# Side-chain swaps in a nanobody against a Bacillaceae endonuclease domain-containing protein

The target was an endonuclease domain-containing protein from Bacillaceae, or possibly one domain of it: MERRLYNALVLNGYCVQTQVKCGPYRIDLVIGKLAIECDGKASHSFPSQKAHDRKKDAYLRKQGYKVVRISGNSIVNRMPQVLKRVKTRLN

The starting binder was a 124-residue nanobody (VHH): EVQLVESGGGLVQPGGSLRLSCAASGFTFSKAYMSWVRQAPGKGLEWIGRIDSSGSTKYNPSLESLVTISRDNSKNTLYLQMNSLRAEDTATYYCARLSSELIGGLLDVLNPVWGQGTTVTVSS

Folding the sequences together gives this model.
Amino acid sequence: MERRLYNALVLNGYCVQTQVKCGPYRIDLVIGKLAIECDGKASHSFPSQKAHDRKKDAYLRKQGYKVVRISGNSIVNRMPQVLKRVKTRLN
Amino acid sequence: EVQLVESGGGLVQPGGSLRLSCAASGFTFSKAYMSWVRQAPGKGLEWIGRIDSSGSTKYNPSLESLVTISRDNSKNTLYLQMNSLRAEDTATYYCARLSSELIGGLLDVLNPVWGQGTTVTVSS
């Protein structure tokens, strides 16, 4: 799922970095100061994983990132809406 | 079945020029948006540009002066002309078929079709 989103962003002309280290975390995809987190697994719905995700997001925002989380289902089934979200967040 | 086959890569000296071809089959080429993308060894993908069904082009601003994308719908072939080649242009070059329409100013690229790539090496 992450690879599909990466390819789609590149083909729309964005300069995309992958697996960007930020403190104790790695960001799936980065465009400028937009951090894009791909939630491709059901384990991201568990309470403990949601708490981890909230901690990660708070840390990234403290470092100056805008954070967007994108589900694997959205990548597969609603790519145009995903791309619009990314474009809007990049304003 | 949809296929894209790139050709024309090889070894070229700095300052040289090269034209890459992308032969398309299995779809209505004249209605497709097409793109070129490259990947230097050990690097990520770099978008070169796209061409729509009318022949209108859009380029990566950092490459715009060095490249020209064209198409010949009668031959189902996409072209990339590269001039004044430098060592940093060493890469595998891929063509891709995109959707035939824009959605909200963006291309729907859920299922792009990629070619296998053709390798360009710029070395003295």
């Amino acid at each position: 799922m992450e690879r599909r989103l990466y390819n789609a962003l590149v083909l729309n002309g964005y300069c995309v970095q992958t697996q960007v280290k930020c403190g104790p975390y790695r960001i799936d995809l980065v465009i400028g100061k937009l951090a894009i987190e791909c939630d491709g697994k059901a384990s991201h719905s568990f309470p403990s994983q949601k708490a981890h995700d909230r901690k990660k997001d708070a840390y990234l925002r403290k470092q100056g990132y805008k954070v967007v989380r994108i589900s694997g289902n959205s990548i597969v089934n609603r790519m145009p809406q995903v791309l619009k979200r990314v474009k809007t967040r990049l304003n | 079945e949809v296929q894209l086959v790139e050709s024309g890569g090889g070894l070229v000296q700095p300052g040289g020029s090269l034209r890459l071809s992308c032969a398309a089959s299995g779809f209505t080429f004249s209605k497709a948006y097409m793109s070129w993308v490259r990947q230097a060894p050990g690097k990520g993908l770099e978008w070169i540009g796209r061409i729509d069904s009318s022949g209108s082009t859009k380029y990566n601003p950092s490459l715009e002066s060095l490249v020209t994308i064209s198409r010949d719908n009668s031959k189902n072939t996409l072209y990339l002309q590269m001039n004044s080649l430098r060592a940093e242009d060493t890469a595998t070059y891929y063509c891709a078929r995109l959707s035939s329409e824009l959605i909200g100013g963006l291309l729907d690229v859920l299922n792009p079709v990629w070619g296998q790539g053709t390798t360009v090496t710029v070395s003295s």

Residues are numbered sequentially along each chain, without an antibody numbering scheme. Nothing was measured: the structures were predicted, and each outcome came from comparing computed interfaces.

The site had two largely helical parts. One ran from target R4 to N12 and into the loop at G13 and Y14, and the other lay between I75 and K87. In the starting model, binder framework residues V37, L45, W47 and W114 covered target Y6, N7, V10, L11 and G13, with a backbone hydrogen bond between L45 and Y6. From the binder's CDR3 loop, L98, V109 and P112 gathered around target L11, and L107 made a backbone hydrogen bond to target N12. On the second part, binder I103 met P80, L106 lay against L83 and K87, and L110 rested on M79.

## 1. L98I and L106F

The first candidate combined L98I with L106F and underperformed the starting design in silico. Binder L98 had touched target L11, and binder L106 had lain along target L83 and K87. Both swaps kept the side chains hydrophobic, yet the binder could no longer be placed with confidence. Shape may have mattered, since isoleucine branches closer to the backbone and phenylalanine adds a rigid ring, but the two effects could not be separated.

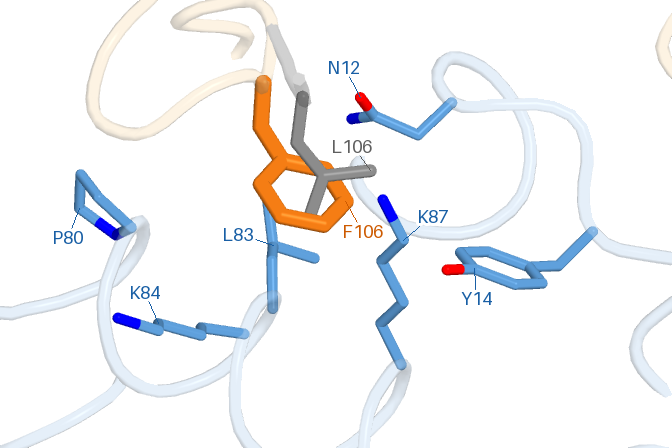
L106F, with the old side chain in gray, the new one in orange, and target residues including L83 and K87 in blue. Dashes in these pictures mark polar contacts in a single prediction; the text follows the consensus of the predictions, so the two can differ.

## 2. S35Y

With S35Y, predicted affinity fell sharply. Binder S35, in CDR1, had only grazed target L11, and the tyrosine version gave no reliable pose. A light contact need not mean spare room, and the ring probably crowded the binder residues surrounding L11.

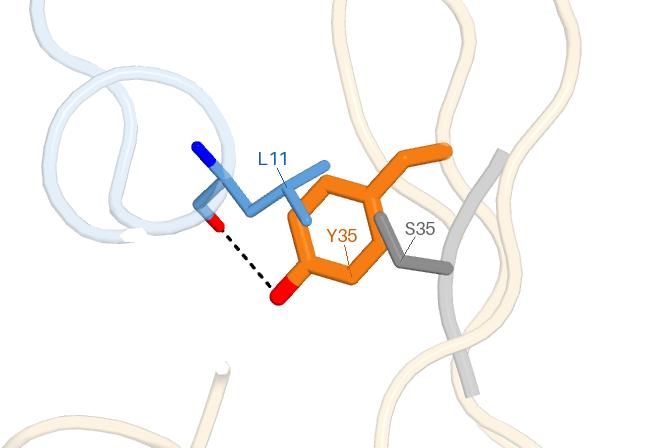
S35Y beside target L11.

## 3. L110D and N111D

Swapping in L110D and N111D left predicted affinity about where it was, and neither was carried forward. Binder D110 kept the leucine's contact with target M79 and added a salt bridge to target R4, while position 111 had no steady partner before or after. The cost of stripping water from a carboxylate may have cancelled whatever the new charge pair offered.

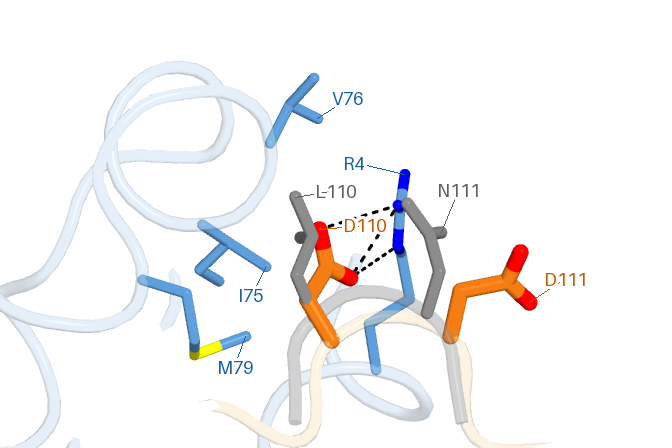
L110D and N111D with target R4, I75, V76 and M79.

## 4. A96Y and L106I

Together, A96Y and L106I were predicted to destabilize the complex. Binder A96, at the base of CDR3, had brushed target L11, and binder L106 had covered target L83 and K87. No trustworthy pose emerged from which to read new contacts. The tyrosine may have been too large, or the isoleucine may have fitted the target helix less well.

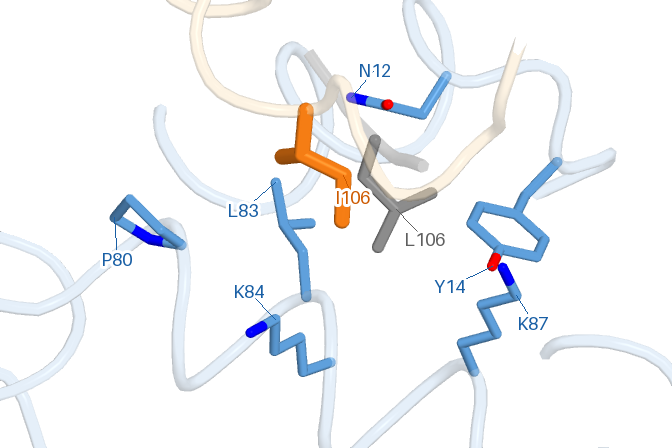
L106I among target N12, Y14, P80, L83, K84 and K87.

## 5. S35Q and L98R

The candidate carrying S35Q and L98R underperformed badly in silico. Both original residues had faced target L11, the serine lightly and the leucine more closely, and afterwards the binder's placement was uncertain. Long polar or charged side chains are costly to bury against a leucine, which offers them no hydrogen bonds, so either swap could have been responsible.

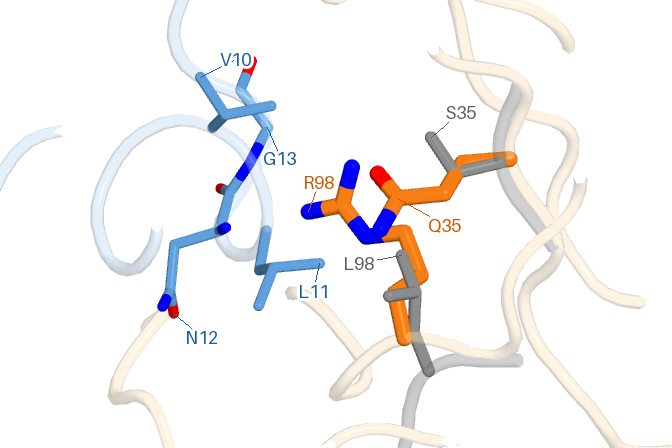
L98R and S35Q near target V10, L11, N12 and G13, with the old binder laid onto the new pose.

## 6. A96L and G105Q

A96L with G105Q brought a steep fall in predicted affinity. Binder A96 had made only glancing contact with target L11, as had binder G105 with target K87, and the new complex was too uncertain to interpret. Leucine may have overfilled the alanine's space, or CDR3 may have needed the backbone freedom that glycine allows.

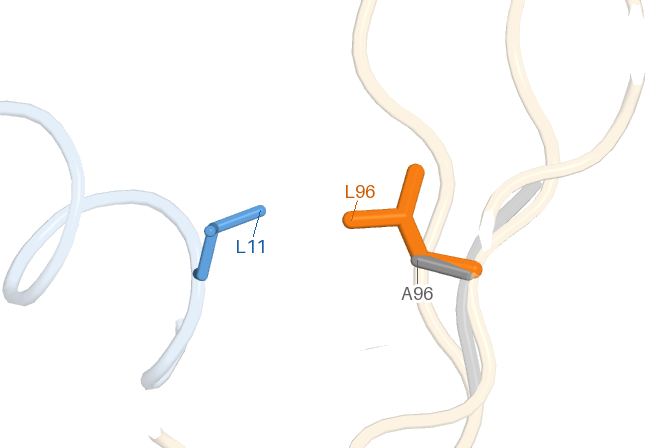
A96L near target L11, with the old binder superimposed on the new pose.

## 7. L98W and N111S

The swaps L98W and N111S were predicted to destabilize the complex severely. Binder L98 had sat against target L11, whereas N111 had lacked a steady partner, and no convincing pose survived the changes. The bulky indole at 98 was the likelier cause, although this candidate did not isolate it.

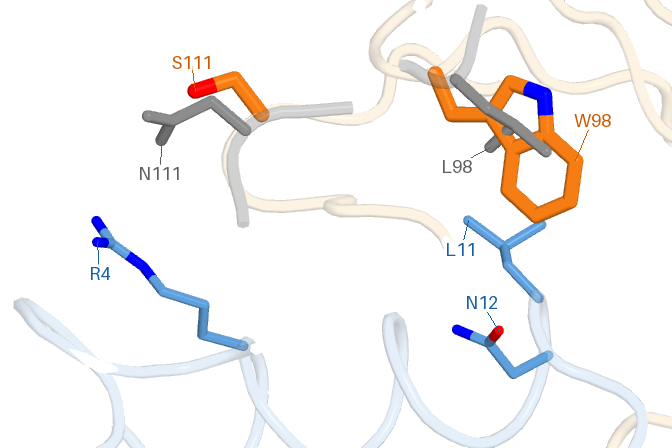
L98W and N111S with target R4, L11 and N12.

## 8. S35D and L106K

When S35D was paired with L106K, predicted affinity fell a long way. The model found no dependable arrangement, so only the old contacts offered clues. Aspartate would have put a charge beside hydrophobic target L11, and lysine would have replaced the leucine on target L83 while bringing a like charge toward target K87. Either could have been unfavorable.

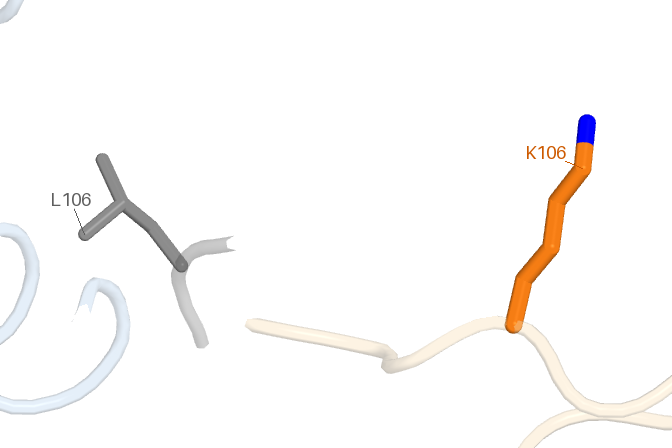
L106K, with the old binder laid onto the new pose and no target residue close enough to draw.

## 9. L110E

L110E performed about as well in silico as the starting design, which remained the best design so far. The leucine's packing against target M79 gave way to faint contacts with target R4, V76, M79 and P80. Together with candidate 3, this suggested that position 110 could accept an acid without profiting from it.

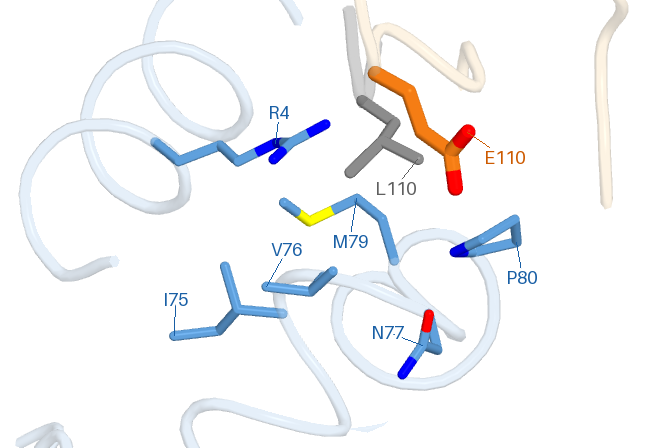
L110E with target residues including R4, V76, M79 and P80.

## 10. A32Y

With A32Y, predicted affinity rose, and this candidate became the best design so far. Neither alanine nor tyrosine at this CDR1 position made steady contact with the target, so direct contacts did not explain the gain. The ring may have helped to support the binder's own loops. Later candidates all carried Y32.

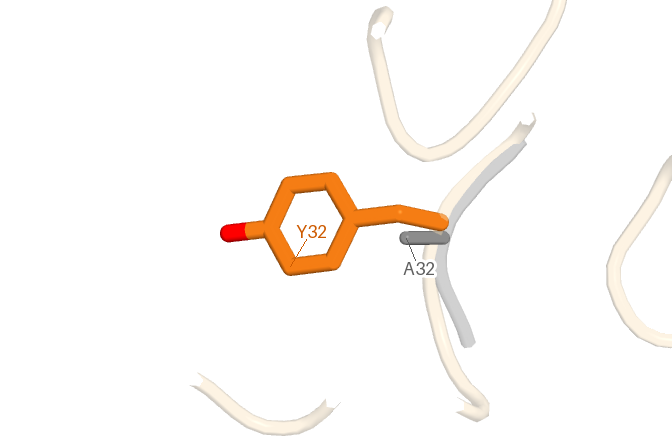
A32Y, with no target residue near enough to be drawn.

## 11. S35K

S35K, made on the A32Y design, underperformed it by a wide margin in silico. The serine's slight contact with target L11 was replaced by a complex that could not be modelled confidently. Tyrosine and lysine had now each done poorly alone, and glutamine and aspartate in pairs. All are larger than serine, which pointed to limited space as the common problem.

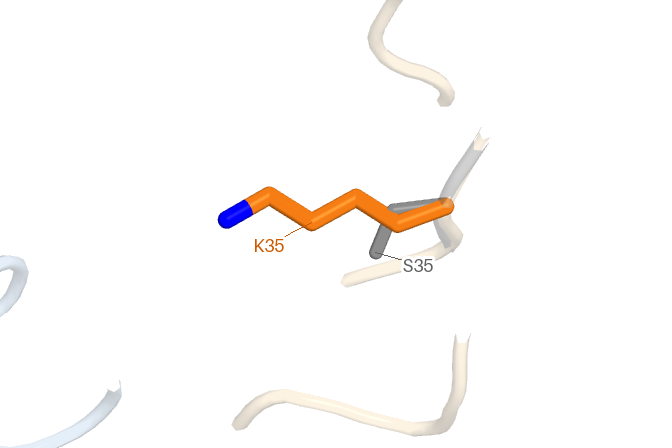
S35K, with the old binder overlaid on the new pose and no target residue within drawing distance.

## 12. L102I and P112V

Predicted affinity fell with L102I and P112V. Binder position 102 had no steady target contact in either form, and V112 still touched target L11 as the proline had. Elsewhere, binder D108 lost the contact it made with target P80 in the best design so far. Proline's constrained backbone may have held CDR3 in shape, though an effect of L102I could not be excluded.

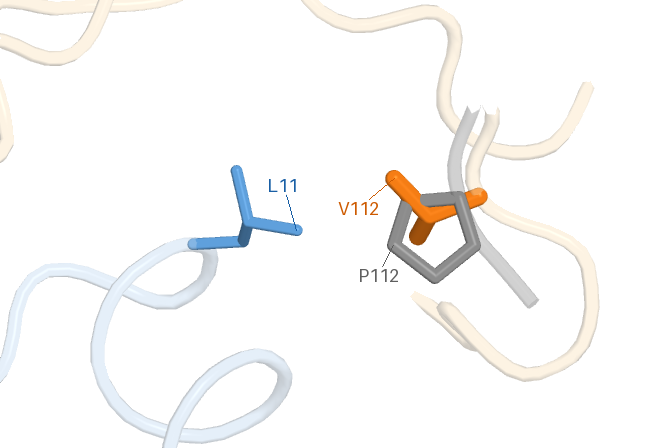
P112V beside target L11.

## 13. A96W and D108L

Combining A96W and D108L was predicted to destabilize the complex greatly. Binder A96 had just reached target L11, D108 had leaned on target P80, and the new binder had no well-defined placement. Every enlargement of A96 had accompanied a loss, consistent with a cramped position, but each had come with a second swap.

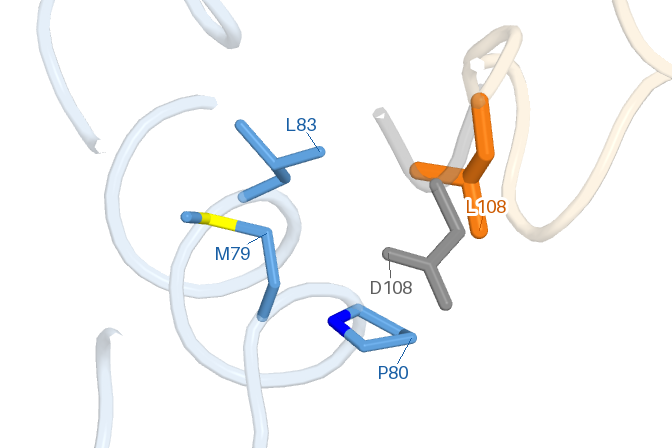
D108L with target M79, P80 and L83.

## 14. E101Y and N111D

The candidate with E101Y and N111D outperformed the best design so far in silico, and both swaps were kept alongside A32Y. Binder position 101 had no steady target contact either way. At 111, a marginal contact with target R4 became a salt bridge, as suits a carboxylate near an arginine. That was a plausible source of the gain, though E101Y may have contributed. N111D had formed no such bridge in candidate 3, perhaps because the neighboring D110 engaged R4 there, or because Y32 was absent.

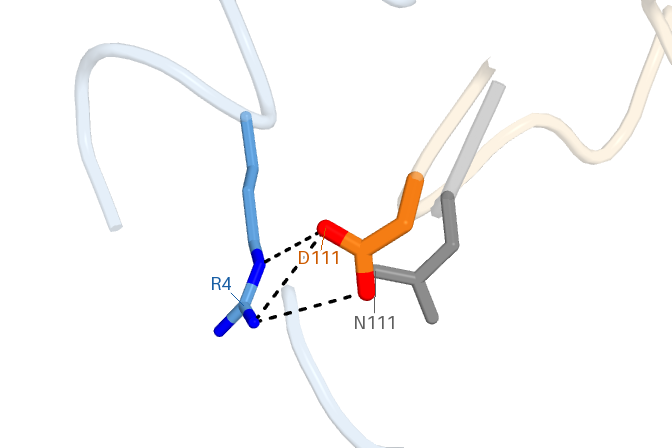
N111D beside target R4.

## 15. V109M

V109M lowered predicted affinity relative to candidate 14. The valine had rested on target L11, and methionine reached both L11 and A8, but binder L110 lost its contact with target R4. The longer, more flexible side chain may have nudged the adjoining loop out of position, costing more than its extra reach gained.

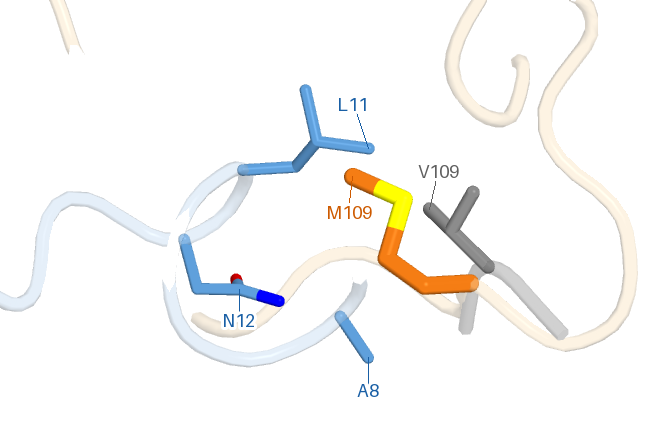
V109M with target A8, L11 and N12.

## 16. L107H and V109I

L107H and V109I were together predicted to stabilize the complex, and both joined the best design so far. Binder H107 retained the backbone hydrogen bond to target N12 and now also packed against that residue, while I109 stayed on target L11. Elsewhere, binder G104 gained a backbone hydrogen bond to target K87.

A polar imidazole may suit an asparagine better than leucine does. Isoleucine, unlike methionine, preserves valine's branching near the backbone while adding a little bulk. Either swap, or both, could have produced the improvement.

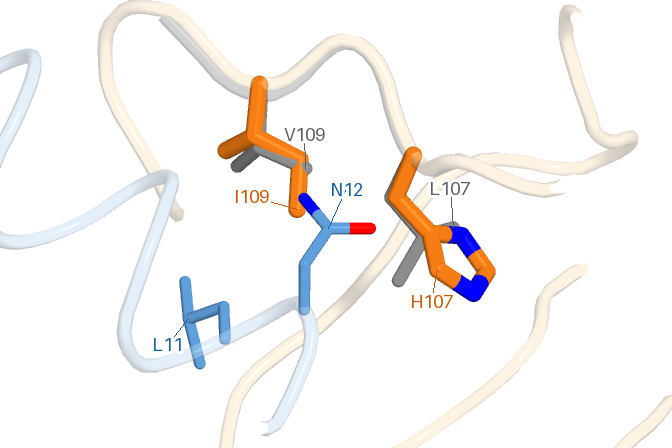
V109I and L107H with target L11 and N12.

## 17. D108L and P112H

After D108L and P112H, predicted affinity fell far below that of candidate 16. The binder shifted on the target. Its L108 touched target L83 and K87 as well as P80, but H112 lost the proline's hold on target N7 and L11. Binder G104 lost its hydrogen bond to K87, and binder L106 moved from target N12 and L83 to K84.

Binder V37 gained contact with target V10, and H107 a backbone hydrogen bond to target K87, but these evidently did not compensate. Both swapped positions had figured in earlier losses, always in pairs, so the blame could not be assigned to one.

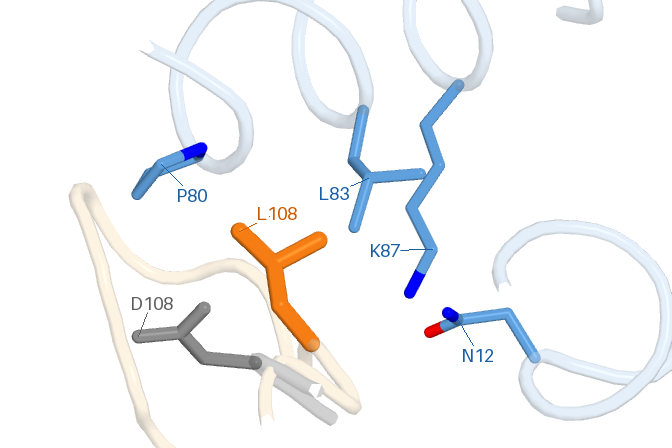
D108L with target N12, P80, L83 and K87, and the old binder laid onto the new pose.

## 18. L98Y

In silico, L98Y heavily underperformed the best design so far. Tyrosine still met target L11, while binder L110 lost contact with target I75, a modest change that did not fully explain so large a drop. Isoleucine, arginine and tryptophan at 98 had also appeared in losing candidates, suggesting that leucine's particular shape and nonpolar surface fitted here.

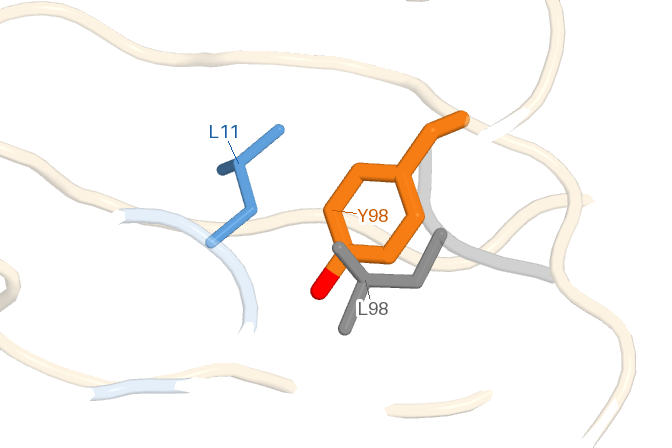
L98Y beside target L11.

## The final design

The overall best was candidate 16, which carried A32Y, E101Y, L107H, V109I and N111D and far outperformed the starting design in silico, with a confidently predicted interface.

Its sequence was: EVQLVESGGGLVQPGGSLRLSCAASGFTFSKYYMSWVRQAPGKGLEWIGRIDSSGSTKYNPSLESLVTISRDNSKNTLYLQMNSLRAEDTATYYCARLSSYLIGGLHDILDPVWGQGTTVTVSS

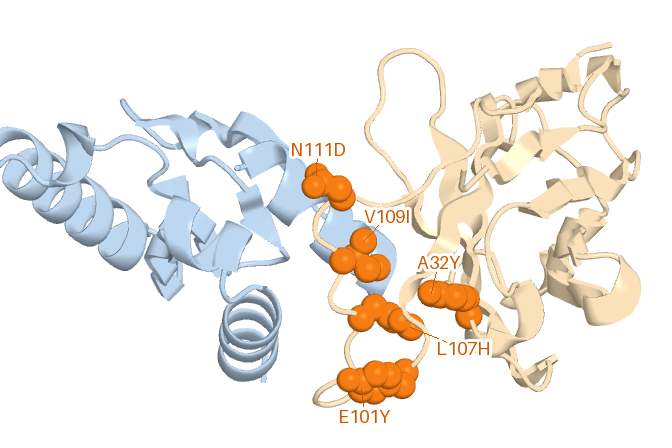
The whole final complex, with the target in pale blue, the binder in pale orange and the side chains that differ from the start as orange spheres.

## What this target wants from a binder

The predictions favored a closely fitted nonpolar surround for target L11, made of binder W47, L98, I109, P112 and W114, with L45 on target Y6 and V10 alongside. Leucine was preferred at 98, and a branched residue over methionine at 109. On the other part of the site, the best model placed binder I103 and D108 on target P80, L106 on L83 and K87, and L110 on I75, although acids at 110 were tolerated in the starting design.

The favored polar partners were binder D111 for target R4, H107 for target N12, and the backbone hydrogen bond from G104 to target K87, though these gains arose from paired swaps. Tyrosine at 32 was favored without any steady target contact, while the share owed to Y101 remained unknown.

The predictions argued most directly against enlarging binder S35, putting tyrosine at 98 or placing methionine at 109. With less certainty, because those swaps came in pairs, they also disfavored bulk at A96 and the replacement of G105, L106, D108 or P112. Overall, they favored keeping bulk and charge from crowding target L11 while matching the polar residues around it.